Sequence changes in a minibinder designed against an AP2/ERF domain-containing protein

The target is an AP2/ERF domain-containing protein from Sphingomonadales, or possibly one domain of it. Its sequence is: MKIPAGYTIRFPSEGGPPGQHGSVAFNGRHWKMFNKVDAQARAQLEAAMKTWCRFGPMDMPDSKFKFEGRHRKGGKNIRIDTFKGWQVRFYGTTIEVNRKAVFLITEADLAKKQDAAMKTKLDNAVEVASMQIKKAEE

The site spans helix, strand and loop, with hydrophobic side chains set among charged ones. The starting binder has 71 residues: METELERENRIERAFLKVAKRVVKRLREREGDDLPASDFVGEEPGERYRREVIEEADDELVELLLEAGYLS

A model of the two together, with the target as the first chain:
């Protein structure tokens, strides 16, 4: 697969330690949203994303990185996970590029509230993930 | 009623809970020498999957056998 058009790797940071596990990529909209997140929540999310890039998901507690299930969409089983910081969540899916993981951010919830609102965000995350995986396959 | 996909997700969540606990213990002993892996069916992931199963208690092994995660 390849990184789909419109996505840019944002972690690991330029000049920072290399991501031995992988990288995290945002599209322009979600990167703009990430930069508008409250500074404390943004710092927690950034630390979680950097840990994921260095060590992978298995080193991370559910309070920072959580499996949100596999979902059937567009003839594919799509795994969704979420990065968490305070009440903010960034959903995404992992693809493989050049034998490394790339986490594609596919939805954001800047003010987590109730399970019903979370289900809508999760459904949107799956829909976007389905489209981006298709683009990543060329 | 639980669908097949919901059942698979429930089982994967249970496996991941044990896997993260095992990786935490291994990381405390081995530090950064333990490779970054998510314990999936890739080469390093398969190795950690076996280590997770080997360290699971009898109750979890029974659950994973019943669910079809083993053998």
């Amino acid at each position: 697969m390849k990184i789909p058009a419109g996505y840019t790797i944002r972690f690991p940071s330029e000049g920072g330690p290399p991501g031995q596990h992988g990288s995290v990529a945002f599209n322009g909209r979600h990167w703009k949203m990430f930069n508008k997140v409250d500074a404390q929540a943004r710092a927690q999310l950034e630390a979680a994303m950097k840990t994921w890039c260095r060590f992978g998901p298995m080193d991370m507690p559910d309070s920072k990185f959580k499996f949100e299930g596999r979902h059937r969409k567009g003839g594919k089983n799509i795994r969704i996970d979420t990065f968490k910081g305070w009440q903010v969540r960034f959903y995404g899916t992992t693809i493989e590029v050049n034998r490394k993981a790339v986490f594609l951010i596919t939805e954001a919830d800047l003010a987590k509230k109730q399970d019903a609102a979370m289900k809508t965000k999760l459904d949107n995350a799956v829909e976007v993930a389905s489209m981006q995986i298709k683009k990543a396959e060329e | 009623m639980e669908t097949e996909l919901e059942r698979e997700n429930r089982i994967e969540r249970a496996f991941l809970k044990v896997a993260k606990r095992v990786v935490k213990r291994l990381r405390e002993r081995e530090g950064d020498d333990l490779p970054a892996s998510d314990f999936v069916g890739e080469e390093p992931g398969e190795r950690y999957r076996r280590e997770v199963i080997e360290e699971a208690d009898d109750e979890l092994v029974e659950l994973l056998l019943e669910a079809g995660y083993l053998s």

Contacts and binding outcomes alike are inferred from predicted structures, without any measurement. At the start, the binder's first helix lies across target Met58 and Phe67. Binder Glu12 forms salt bridges with target Arg70 and Arg79, while binder Lys20, Arg27 and Asp32 pair with target Asp62, Asp59 and Arg54, respectively. Each design changes the best binder so far, called the reference, and is compared with it.

Design 1 combines L16V in the first helix with E42D in the second, and is predicted to boost binding greatly. Binder Leu16 touched target Met58 and Phe67. The smaller valine keeps only Met58, which binder Ala19 now also reaches, suggesting that the helix sits closer. Neither acid at position 42 makes a steady contact here, and the two contributions cannot be separated. This design becomes the reference.

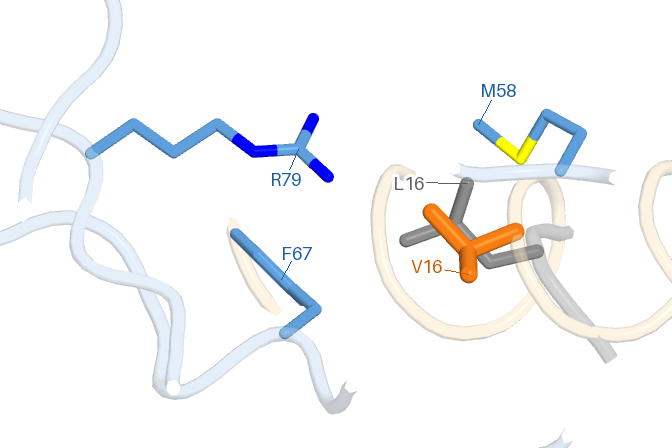
L16V near target Met58, Phe67 and Arg79, with the old side chain gray, the new one orange and target residues blue. Here and below, any dashes link polar atoms that lie close in one sampled model; some don't hold up in repeat predictions, and the text doesn't count them.

Design 2, V16Y with D32L, is predicted to be strongly deleterious. The model finds no reliable placement for it, so explanations rest on the old contacts. Tyrosine may be too bulky beside target Met58, and leucine in the binder's loop cannot keep the salt bridge to target Arg54.

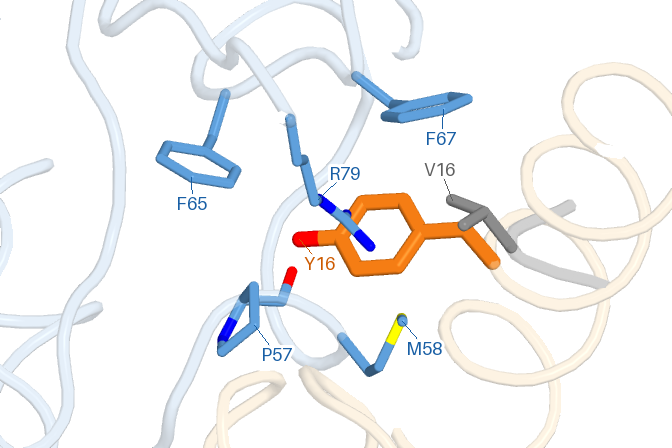
V16Y overlaid on the earlier pose, near target Met58, Phe65 and Phe67.

With N9Q and D32L, design 3 is far less likely to bind, by the model, and its position is uncertain. Binder Asn9 lay against target Gly69 and hydrogen bonded to the backbone of target Arg70. The longer glutamine may overshoot that bond, although removing the binder's Asp32 charge could also account for the result.

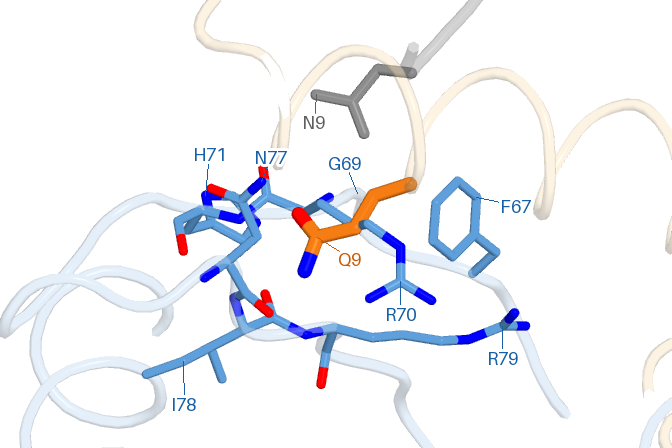
N9Q overlaid on the earlier pose, near target Gly69 and Arg70.

In design 4, L5Q and L34R are predicted to diminish binding sharply, leaving no dependable pose. Binder Leu5, early in the first helix, rested on target Arg70, whose aliphatic stem may suit leucine better than polar glutamine. Binder Leu34 had no steady target contact, so the interface does not explain its part.

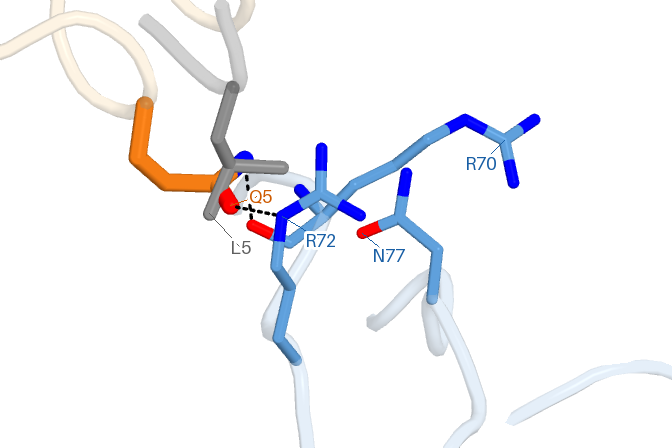
L5Q near target Arg70, Arg72 and Asn77.

Design 5 carries K20F and L34W and is predicted to be highly deleterious, with no clear placement. Binder Lys20 touched target Met58, hydrogen bonded to the target backbone at Met60 and Phe65, and paired with target Asp62. Phenylalanine can make none of those polar bonds, and a bulky tryptophan may separately disturb the binder's loop.

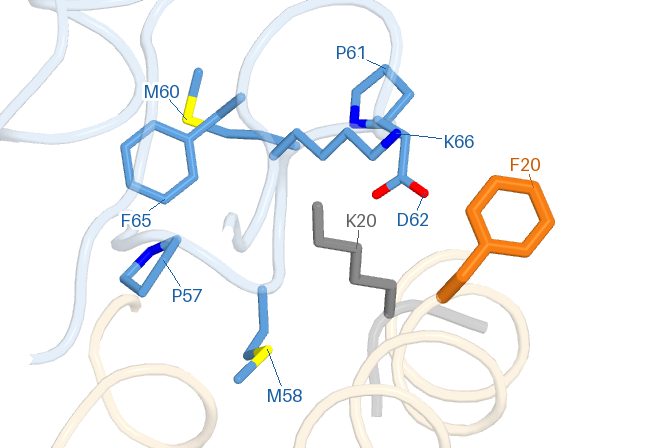
K20F overlaid on the earlier pose, near target Met60, Asp62 and Phe65.

E12Q and V23F make design 6 much less likely to bind, by the model, which cannot place it reliably. Neutral glutamine gives up the salt bridges to target Arg70 and Arg79. Further along the helix, phenylalanine may crowd target Met58 and Asp59, where the compact binder Val23 fitted.

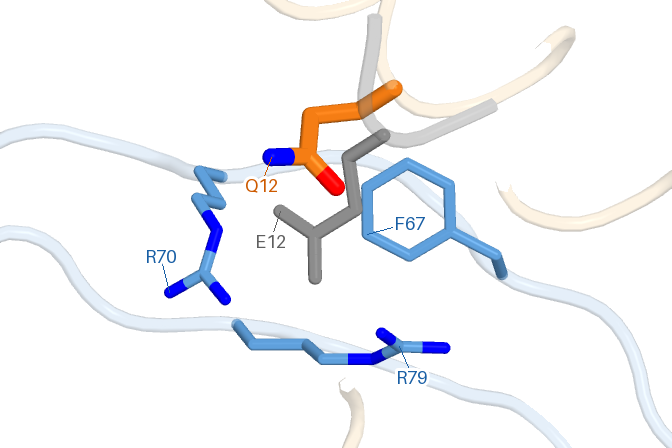
E12Q near target Phe67, Arg70 and Arg79.

Design 7 pairs R27L with F39Q and is predicted to diminish binding greatly; its pose is unresolved. Binder Arg27 lay against target Phe55 and formed a salt bridge with target Asp59, which leucine cannot replace. Binder Phe39 has no steady target contact in this reference, but might support its own loop.

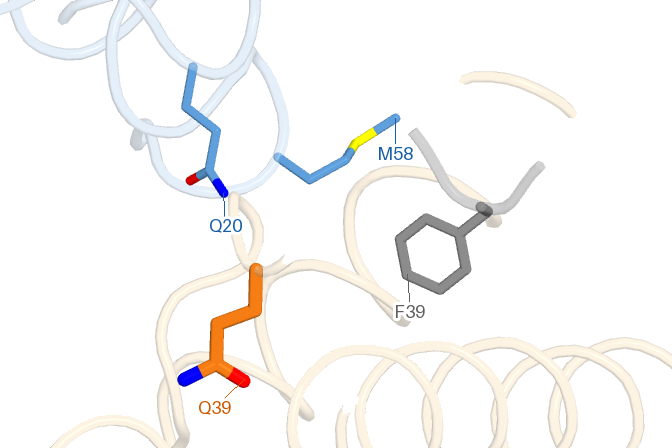
F39Q overlaid on the earlier pose, near target Gln20 and Met58.

For design 8, N9E with R13N is predicted to be strongly deleterious, and no trustworthy arrangement emerges. Glutamate again lengthens the side chain that bonded to the target's Arg70 backbone. One helical turn away, asparagine probably lacks the reach with which binder Arg13 covered target Phe67.

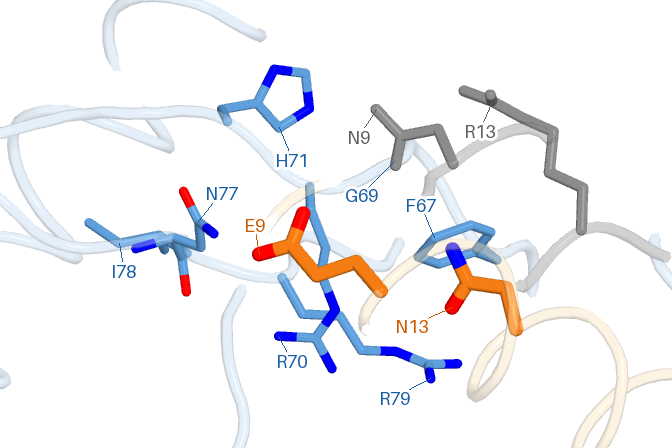
N9E and R13N overlaid on the earlier pose, near target Phe67, Gly69 and Arg70.

Design 9, with E12D and A19K, is far less likely to bind, by the model, and has no settled position. Aspartate keeps the charge but may be too short to bridge target Arg70 and Arg79. Lysine, meanwhile, puts a long, charged side chain where a methyl group met target Met58.

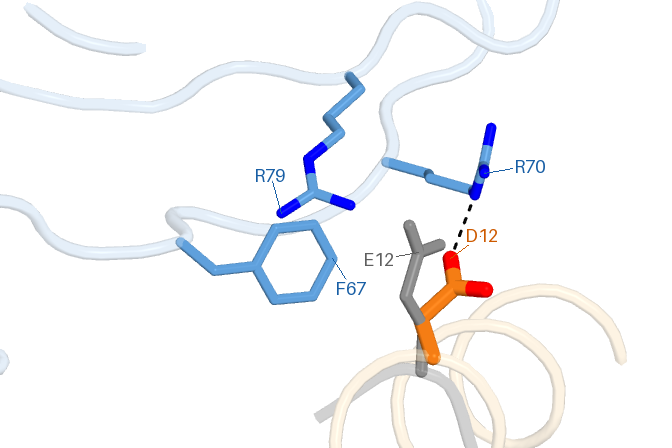
E12D near target Phe67, Arg70 and Arg79.

N9S and R13L in design 10 are predicted to diminish binding severely, again without a reliable pose. Serine may fall short of the target's Arg70 backbone, and branched leucine may fit target Phe67 less well than flexible arginine. Either change could be responsible.

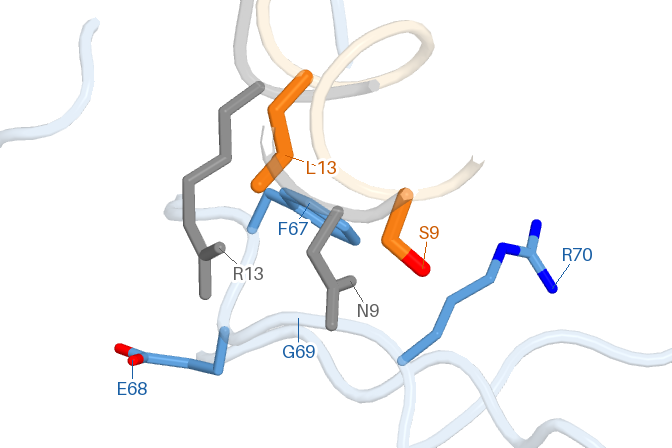
N9S and R13L overlaid on the earlier pose, near target Phe67, Gly69 and Arg70.

Design 11 introduces S37D and V40T in the loop after the first helix, and is predicted to be beneficial. Binder Ser37 only grazed target Phe55, whereas Asp37 hydrogen bonds through its backbone to target His21 and the Phe55 backbone. Binder Thr40 meets target Glu96, where valine had no steady partner. Binder Ala36 and Tyr48 also gain contacts with target Gln20 and Met58, respectively. The benefit plausibly reflects a better seated loop more than the added charge. Both changes enter the reference.

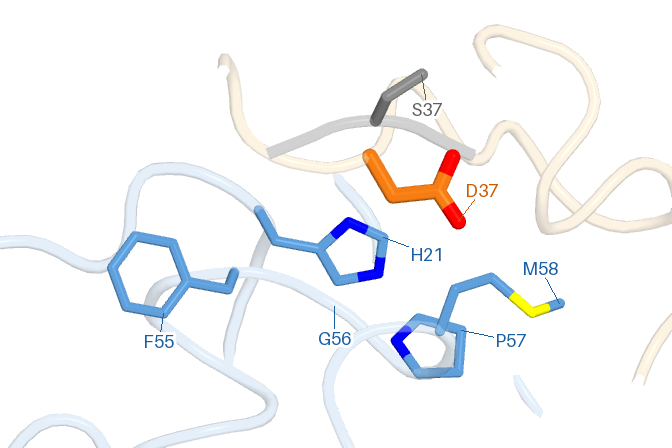
S37D near target His21 and Phe55.

Design 12 applies E8R and D37S, which are predicted to diminish binding. The restored serine loses the backbone bonds and only brushes target Phe55 and Met58. Binder Phe39, Pro44 and Tyr48 lose contact with target Thr94, Arg79 and Met58, respectively. Position 8 has no steady partner either way, though an arginine there might be repelled by the target's arginine-rich strands.

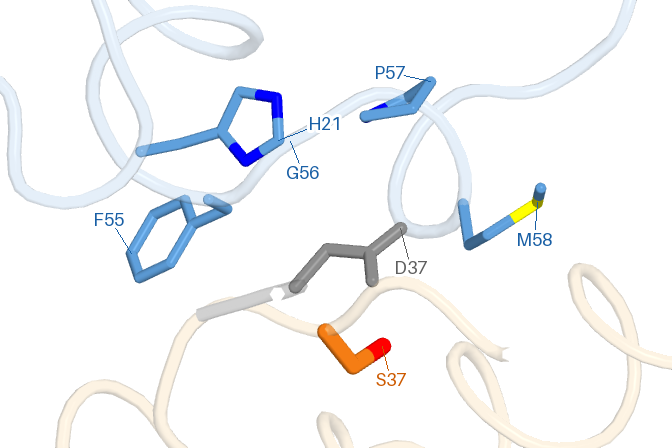
D37S near target His21, Phe55 and Met58.

V16L and D42E restore two starting residues in design 13, which is less likely to bind, by the model. Leucine regains target Phe67, but binder Ala19 and Tyr48 lose target Met58, and binder Glu12 no longer nestles against target Arg70. In the reference, binder Asp42 makes a backbone hydrogen bond and a salt bridge to that arginine; glutamate keeps neither. As in design 1, the shorter pair appears to fit better.

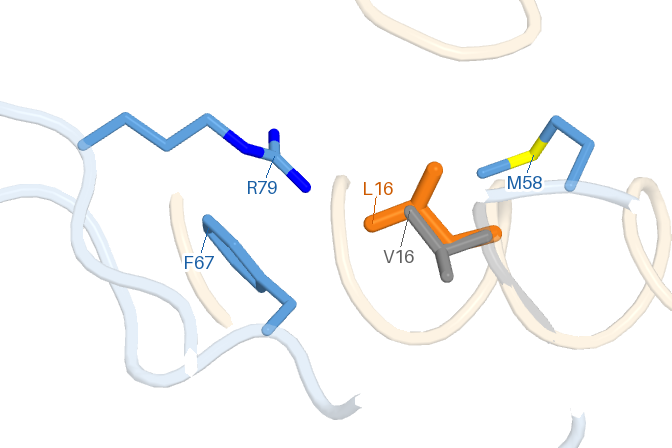
V16L near target Met58, Phe67 and Arg79.

Design 14 combines R13L and K20E and is predicted to be highly deleterious, with no dependable placement. Leucine cannot make the hydrogen bond that binder Arg13 now donates to the target's Phe67 backbone. Glutamate replaces the lysine's donor group with a negative charge that would probably repel target Asp62.

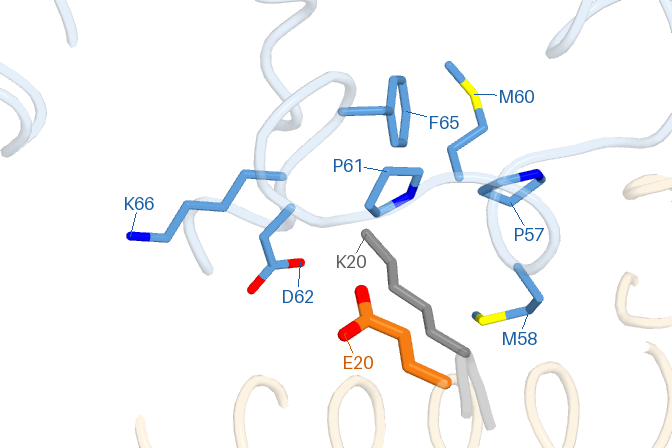
K20E overlaid on the earlier pose, near target Met60, Asp62 and Phe65.

In design 15, D32L and V52F are predicted to diminish binding greatly. The salt bridge to target Arg54 disappears and the binder shifts. Binder Ala36 stops resting on target Gln20 and Phe55, and new hydrogen bonds, including one from binder Glu8 to target Asn77, apparently do not compensate. Position 52, in the third helix, has no steady target contact before or after. All three designs containing D32L fare poorly, which implicates that change without isolating it.

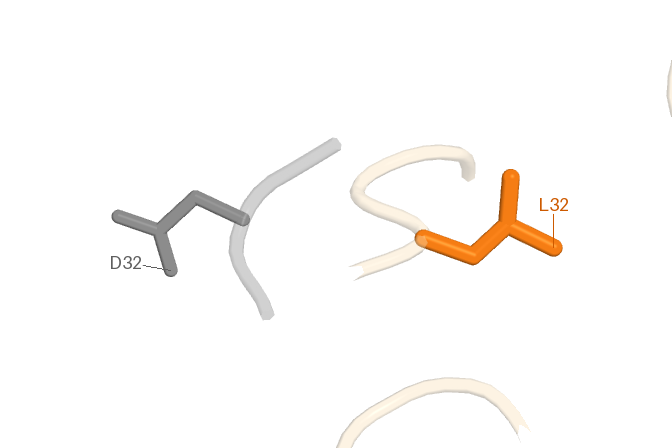
D32L, with the old binder overlaid on the new pose and no target residue close enough to draw.

Design 16, K24R with D37S, is predicted to boost binding. This time binder Ser37 keeps the backbone bonds to target His21 and Phe55 and adds a side-chain hydrogen bond to the latter's backbone. Binder Asp38 also bonds to target His21, and binder Phe39 trades target Thr94 for Lys100, while binder Pro44 and Tyr48 lose contacts. Position 24, in the first helix, has no steady partner as lysine or arginine, so contacts do not explain its role. Given design 12, the value of serine seems to depend on the accompanying change. Both changes are kept.

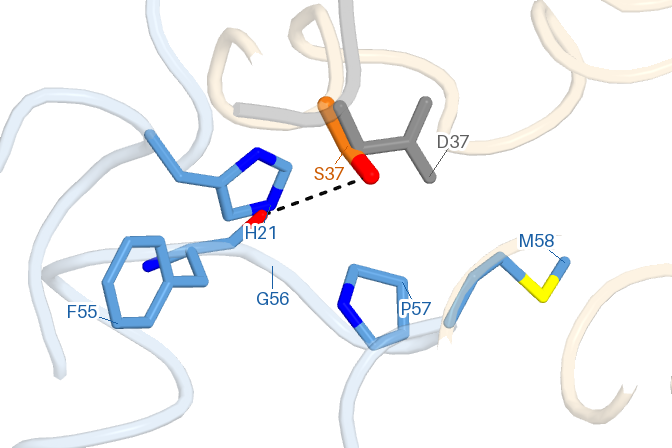
D37S near target His21, Phe55 and Gly56.

With L5I and K20R, design 17 is far less likely to bind, by the model, and cannot be placed with confidence. Although both changes are conservative, isoleucine may not reproduce the fit of binder Leu5 against target Arg70 and Arg72. Likewise, arginine's broad head may not suit the space among target Met60, Asp62 and Phe65.

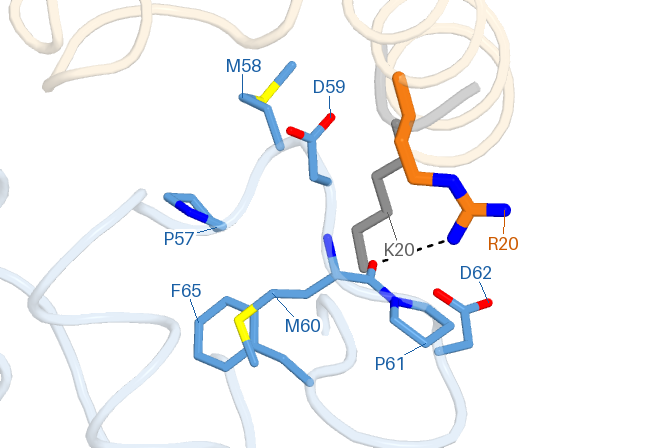
K20R near target Met60, Asp62 and Phe65.

The overall best is design 16, which differs from the start by L16V, K24R, V40T and E42D. It has a confidently predicted interface and is far more likely to bind than the starting binder, by the model. Its sequence is: METELERENRIERAFVKVAKRVVRRLREREGDDLPASDFTGDEPGERYRREVIEEADDELVELLLEAGYLS

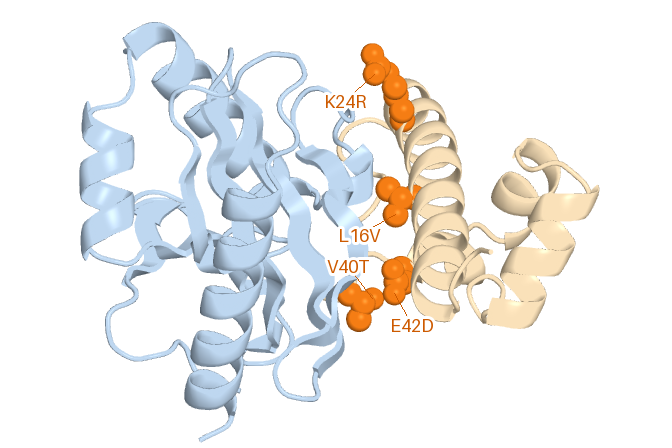
The final complex, with the target pale blue, the binder pale orange and side chains that differ from the start as orange spheres.

The predictions favor a helix that covers target Met58 with compact hydrophobic residues, here binder Val16, Ala19 and Val23. Around them they favor matched charges: binder Glu12 for target Arg70 and Arg79, binder Lys20 for target Asp62 and the nearby backbone, binder Arg27 for target Asp59, and binder Asp32 for target Arg54. Binder Leu5, Asn9 and Arg13 supply packing and hydrogen bonds along the target strand from Phe67 to Arg72. In the binder's loop, small Ala36 and Ser37 lie against target His21 and Phe55, and aromatic Phe39 rests near target Lys100. Because changes come in pairs, these individual preferences remain inferences. The predictions disfavor adding bulk over target Met58, removing or reversing the paired charges, and altering side-chain reach at binder positions 9, 12 and 20, even when charge is preserved.